Client: The target is a flavodoxin-like domain-containing protein from Bacillota, possibly just one domain of it: MGTIILYSSLTGNTKSVAEAMASVMPEGTPCVPVKEAPANLGDYDTVFVGFWVDRGTANKEAAKLIETLTNRHVVFFATLGMYADSDHARESIEKASALLPNKESLVDGFVCQGKIDPKVIEMMYKMFPPGSAHGQSPERDALHKAAETHPDEQDFANAKEFAKSVLAKLQG

The starting design is a 64-residue minibinder: SIPRIADEVRLLAIIADMFLFPLSELRFMRGILEKYRKEAEKEPELKKKIEELMAMVDEYAREQ

Co-folded model of the target and the binder:
Amino acid sequence: MGTIILYSSLTGNTKSVAEAMASVMPEGTPCVPVKEAPANLGDYDTVFVGFWVDRGTANKEAAKLIETLTNRHVVFFATLGMYADSDHARESIEKASALLPNKESLVDGFVCQGKIDPKVIEMMYKMFPPGSAHGQSPERDALHKAAETHPDEQDFANAKEFAKSVLAKLQG
Amino acid sequence: SIPRIADEVRLLAIIADMFLFPLSELRFMRGILEKYRKEAEKEPELKKKIEELMAMVDEYAREQ
């Protein structure tokens, strides 16, 4: 059986990326929330699993699913408030992959930034001293400004190219 | 004020679930929550939420 896309999304960031990937999939490819995963999930050759990064790994709902995936091919896509090319992004995908029953089933992973509620950022800055890991600093200001428009059209284009690349790899 | 504290406790719960914090930041969070617990002494539902969050922060600190 072909490909299915599953996503866990709190604020819509990860759902938007899932929909972009689905748009370049073969017609009829399911794209559904993790909660609506079909009973025949194990019959699919390839499962895309989307999550937001939560404490340096997949969010809880997605992590629970990932721990059960024995499918031949698994592909991750994730959103986070940190830069997509950061060590944190890479380490988060790596930690999520360790949840798989067979880590070798992971084909590849895609990451992009997603916006964070400004009230959450304001509270972090109020709560932590300037210069601390999550306190206000020029670096943190720049990070949050960069993330506030994401996922954006370039992220969606990159997600589509990633999905096409994965499918070509598996077909070929 | 109690409404402000309730809103900030809600935000702190979101923040605590989203990020990995070094021990110094966990200690700072705990200090803020202890202050809010004292201010919310006569608000049993809010006090309970604060204590639950303090327990979570303490657990995260032990994992360090």
């Amino acid at each position: 059986m072909g490909t299915i896309i599953l996503y866990s999304s709190l604020t819509g960031n990860t759902k938007s990326v899932a929909e972009a990937m689905a748009s370049v999939m073969p017609e009829g490819t399911p794209c559904v929330p993790v909660k609506e995963a079909p009973a025949n999930l194990g019959d699919y050759d390839t499962v895309f699993v989307g999550f937001w990064v939560d404490r340096g790994t997949a969010n809880k709902e997605a992590a629970k699913l990932i721990e059960t995936l024995t499918n031949r091919h698994v592909v991750f896509f994730a959103t986070l408030g940190m830069y997509a090319d950061s060590d944190h992004a890479r380490e988060s995908i790596e930690k999520a992959s360790a949840l798989l029953p067979n880590k070798e089933s992971l084909v590849d992973g895609f990451v992009c930034q997603g916006k964070i509620d400004p009230k959450v950022i304001e509270m972090m800055y109020k709560m932590f001293p300037p210069g601390s890991a999550h306190g206000q600093s020029p670096e943190r200001d720049a990070l949050h400004k960069a993330a506030e428009t994401h996922p954006d059209e370039q992220d969606f284009a990159n997600a589509k190219e990633f999905a096409k690349s994965v499918l070509a790899k598996l077909q070929g | 004020s109690i409404p402000r504290i309730a809103d900030e406790v809600r935000l702190l719960a979101i923040i605590a679930d989203m990020f990995l914090f070094p021990l110094s930041e966990l200690r700072f969070m705990r200090g803020i929550l202890e202050k809010y617990r004292k201010e919310a002494e006569k608000e049993p539902e809010l006090k309970k939420k604060i204590e639950e969050l303090m327990a979570m922060v303490d657990e995260y600190a032990r994992e360090q």

Where does it sit?

Consultant: Its first two helices and their connecting loop cover a largely hydrophobic target patch, including I116, V120, M123, M124, M127 and F128, and reach the target's loop at S132 to H134. Its third helix meets target R55. All structures and binding outcomes here are computed predictions, and none has been measured.

Client: Binder E25, in helix 2, lies against target F128 and hydrogen-bonds to S132, H134 and the backbone of A133 and H134. What does E25R do?

Consultant: It is inferior to the start by the score, with no reliable pose. A longer, positive side chain that donates hydrogen bonds probably cannot replace a carboxylate that accepts them.

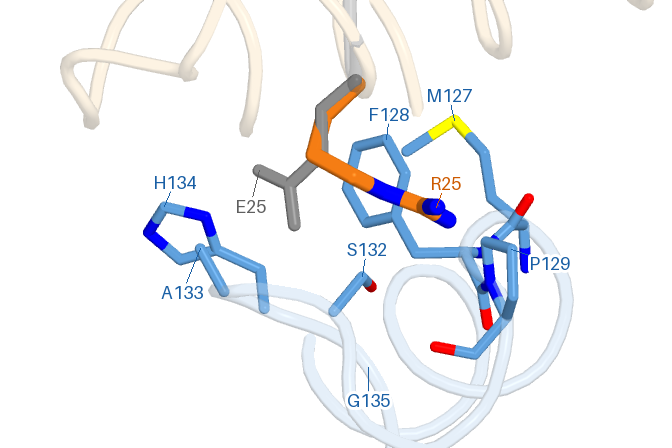
E25R is overlaid on the earlier pose near target F128 and S132 to H134, with the old side chain gray, the new one orange and target residues blue. Dashes in these pictures mark polar contacts in a single prediction; the text counts only contacts that most of the models share.

Client: What about E25T, a small polar residue facing that same target loop?

Consultant: By the score it is inferior, and its placement is uncertain. Threonine can hydrogen-bond, but is probably too short to reach glutamate's partners.

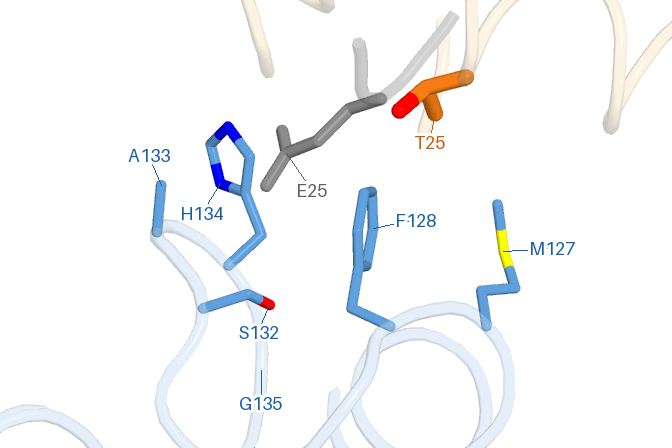
E25T is shown with target F128 and S132 to G135.

Client: Binder P22, in the connecting loop, rests on target A133. How does P22M fare?

Consultant: This variant is inferior by the score. There is no dependable pose to inspect, but proline's rigidity may help shape the turn into helix 2.

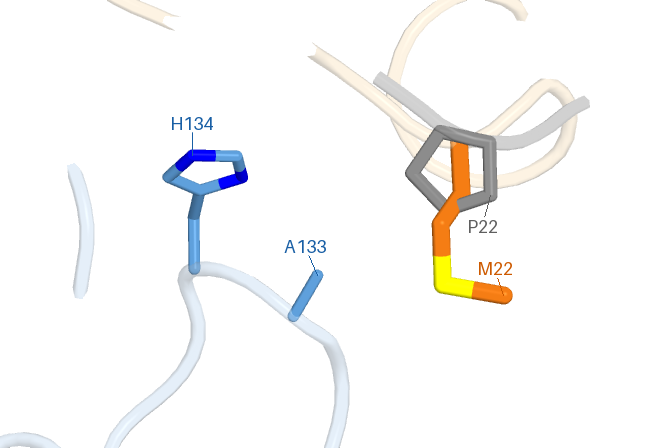
P22M appears beside target A133 and H134.

Client: And E25H, putting histidine where glutamate bonds to the target's loop?

Consultant: That is far inferior by the score, and no convincing arrangement emerges. Histidine's ring likely cannot reproduce the charge and bonding geometry of a carboxylate.

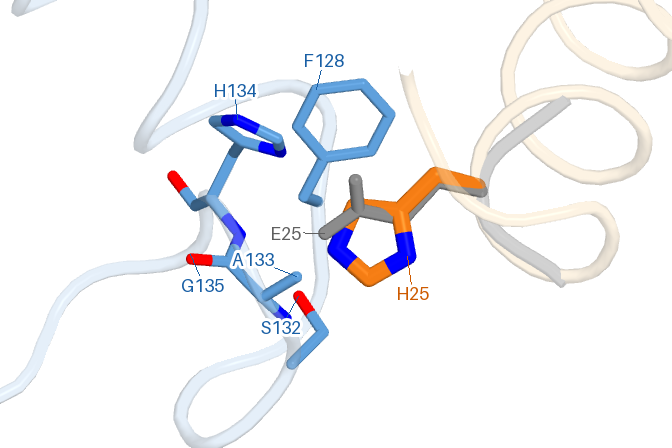
E25H is laid onto the earlier pose beside target F128 and S132 to G135.

Client: In helix 1, binder E8 touches target M123 and forms a salt bridge with K126. What happens with E8P?

Consultant: The score rates it far inferior, and the pose is unresolved. Proline removes the negative charge and, lacking a backbone amide hydrogen, probably disturbs the helix too.

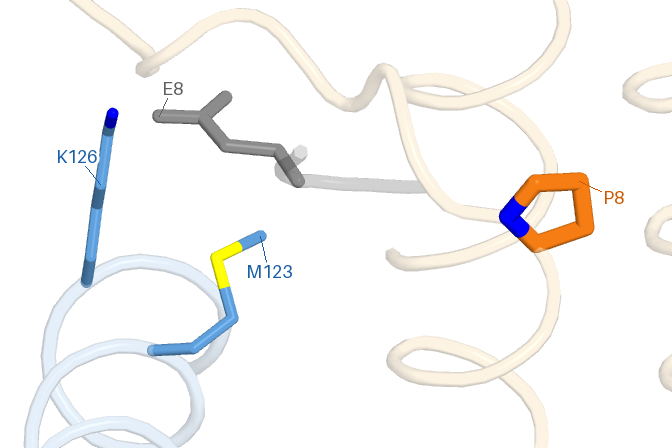
E8P is overlaid on the earlier pose near target M123 and K126.

Client: Binder F19, in the loop, contacts target I116, M124 and H134. How about F19D?

Consultant: It is superior by the score and becomes the best design so far. D19 hydrogen-bonds to target H134, while binder M18 gains contact with target V120 and M124. Removing the ring may let methionine settle into the hydrophobic patch while aspartate gives the histidine a polar partner.

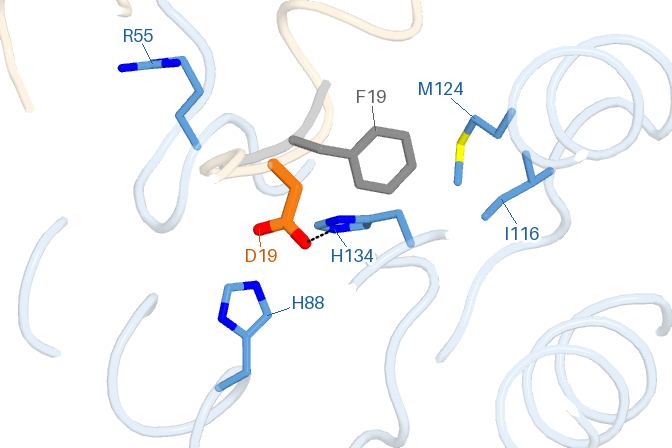
F19D is shown among target R55, H88, I116, M124 and H134.

Client: With F19D carried forward, binder L11 in helix 1 lies against target K119, V120 and M123. What does L11H give?

Consultant: A variant inferior by the score to the F19D design. H11 keeps target K119 and M123 but loses V120, suggesting that leucine suits this nonpolar surface better. Binder R4 no longer sits near the like charge of target K126, but any relief appears insufficient.

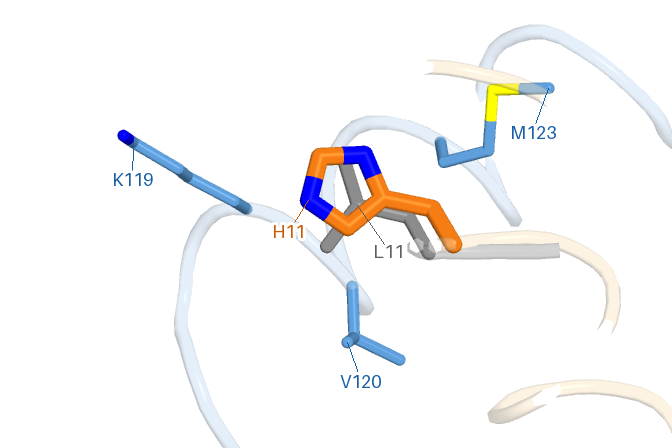
L11H appears with target K119, V120 and M123.

Client: Binder Y60, in helix 3, leans on target R55. What about Y60Q?

Consultant: The two designs are about level by the score, so Y60 stays. Q60 only grazes target R55, and binder E63 loses its salt bridge to that arginine. Binder D17 gains contact with target D54, which might compensate.

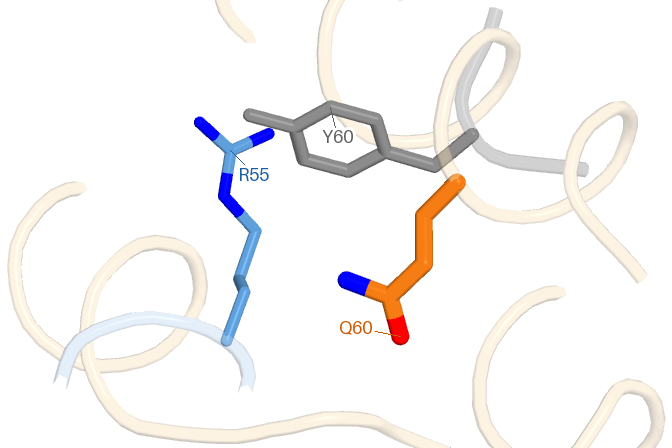
Y60Q is shown next to target R55.

Client: Binder L12, in helix 1, meets target M123 and M127. How does L12M compare?

Consultant: By the score it is far superior, making F19D/L12M the best design so far. M12 touches the same methionines, and its flexible, unbranched chain may fit them more closely. Elsewhere, binder D17 gains contact with target D54, and binder R4 is no longer near target K126. Both shifts also occur in variants that bring no gain, so the contacts alone do not explain the jump.

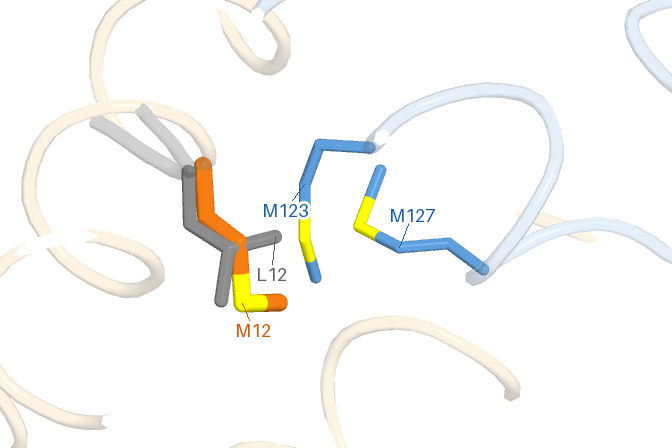
L12M is drawn with target M123 and M127.

Client: On F19D/L12M, binder E25 still bonds to target S132, A133 and H134. What follows from E25I?

Consultant: It comes out far inferior by the score, without a trustworthy pose. Isoleucine's side chain cannot hydrogen-bond, which presumably leaves the loop's polar groups unpartnered.

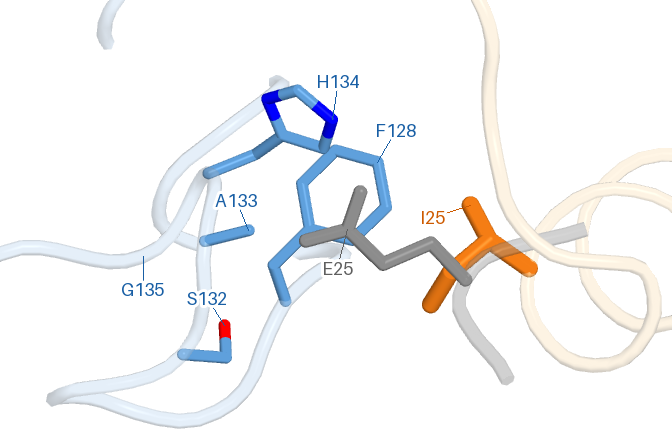
E25I appears beside target F128 and S132 to G135.

Client: That glutamate also touches the rings of target F128 and H134. And E25F?

Consultant: Far inferior by the score, with the binder's position again uncertain. An aromatic ring apparently cannot make up for the missing hydrogen bonds.

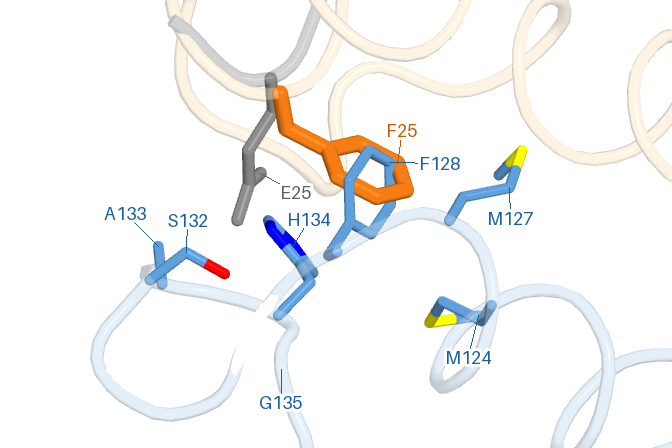
E25F is laid onto the earlier pose near target M127, F128 and S132 to H134.

Client: Binder I15, in helix 1, sits among target V120, M123, M124 and M127. What does I15F do?

Consultant: The swap is far inferior by the score. F15 keeps those neighbors and adds target F128, and binder D19 gains a salt bridge to target R140. However, binder D17 loses its backbone hydrogen bond to target R55, and binder R4 is near target K126 again. The larger ring may push the binder out of register despite the added contacts.

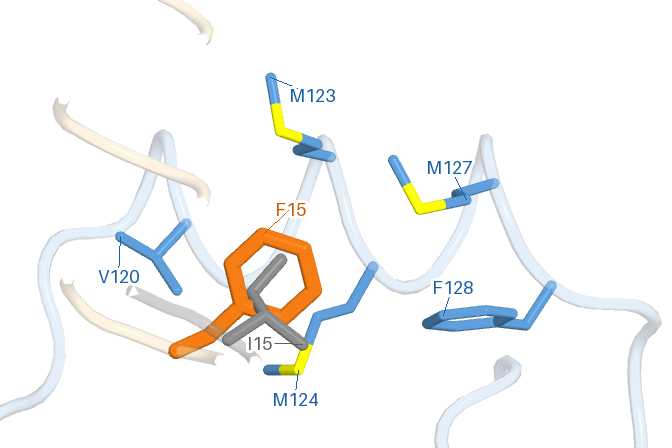
I15F is shown among target V120, M123, M124, M127 and F128.

Client: Returning to binder Y60 against target R55, how does Y60L fare?

Consultant: The score places it as far inferior to the best design so far. L60 scarcely reaches target R55 and binder E63 loses its salt bridge, but Y60Q shares both effects. The difference may lie elsewhere: binder D17 loses its backbone bond to target R55, binder M18 leaves target M124, and binder R4 approaches target K126. The two swaps have different parent designs, which limits the comparison.

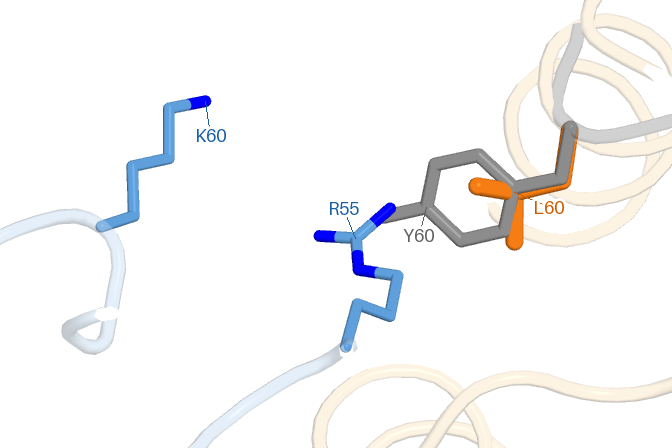
Y60L appears with target R55 and K60.

Client: Binder M18, at the end of helix 1, covers target I116, V120 and M124. What about M18S?

Consultant: This one is far inferior by the score. S18 merely brushes target V53, D54 and R55. Serine is probably too small and polar to fill the hydrophobic space that methionine occupies.

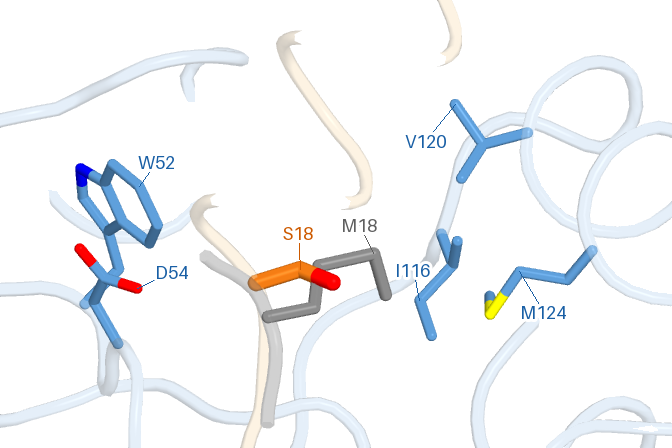
M18S is drawn with target W52, D54, I116, V120 and M124.

Client: What happens with E8D, where the binder's glutamate touches target M123 and pairs with K126?

Consultant: By the score, the variant is far inferior. D8 still touches target M123, but the salt bridge disappears, as does binder M18's contact with target M124. Aspartate keeps the charge yet is one carbon shorter, so reach seems to matter.

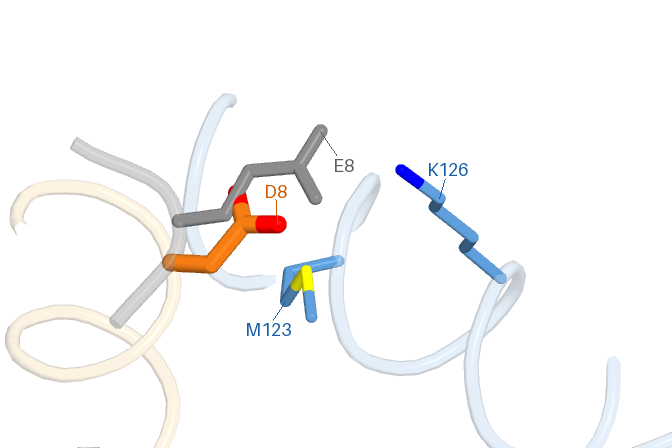
E8D is shown beside target M123 and K126.

Client: Binder L20, in the loop, lies along target R55. How does L20Q compare?

Consultant: It ranks as far inferior by the score. Q20 still contacts target R55 and binder I14 picks up target L10, while binder M18 loses target M124. A polar residue may seat the loop differently, though these contacts do not clearly account for so large a drop.

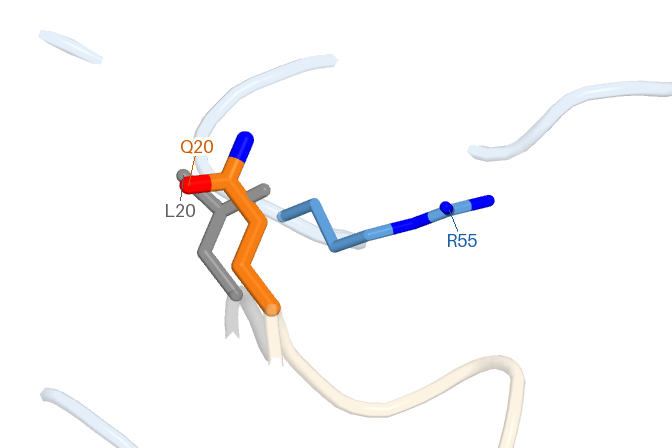
L20Q appears next to target R55.

Client: And E8Y, replacing the binder glutamate that meets target M123 and K126?

Consultant: That too is far inferior by the score. Y8 retains target M123 without the salt bridge, and binder E25 loses its packing against target S132. Together with the other swaps at position 8, this suggests a need for a negative charge that reaches the lysine.

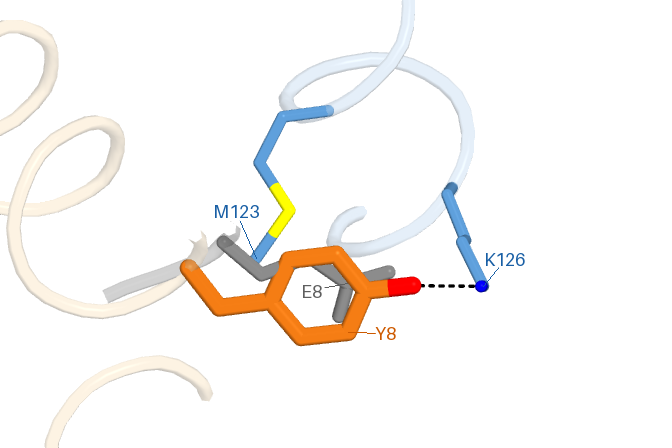
E8Y is drawn with target M123 and K126.

Client: Which design is best overall?

Consultant: The one carrying L12M/F19D, which has a confidently predicted interface and is far superior to the start by the score: SIPRIADEVRLMAIIADMDLFPLSELRFMRGILEKYRKEAEKEPELKKKIEELMAMVDEYAREQ

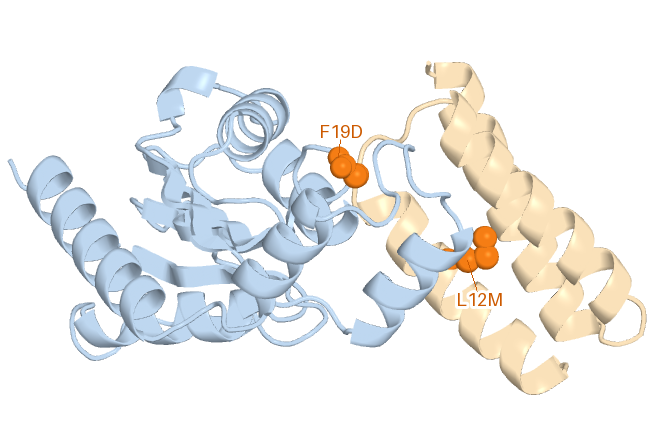
The whole final complex shows the target in pale blue and the binder in pale orange, with the L12M and F19D side chains as orange spheres.

Client: What does this target want from a binder?

Consultant: The predictions favor a closely fitted hydrophobic center. On the binder, that means M12 against target M123 and M127, L11 and I15 over target V120 and M123, and M18 reaching target I116, V120 and M124. Binder F21, F28, M29 and I32 cover the area around target M127 and F128, though no variant tests them.

Around that center, they favor precisely placed acids: binder E25 for the target's S132 to H134 loop, binder D19 for target H134, and binder E8 for target K126. They also prefer the binder's rigid P22, and its nonpolar L20 beside target R55. At binder position 60, tyrosine serves, and glutamine is tolerated in the F19D design.

They disfavor replacing either of those glutamates, even with aspartate at position 8, along with polar swaps at binder positions 11, 18 and 20, a bulky ring at 15, methionine at 22 and leucine at 60.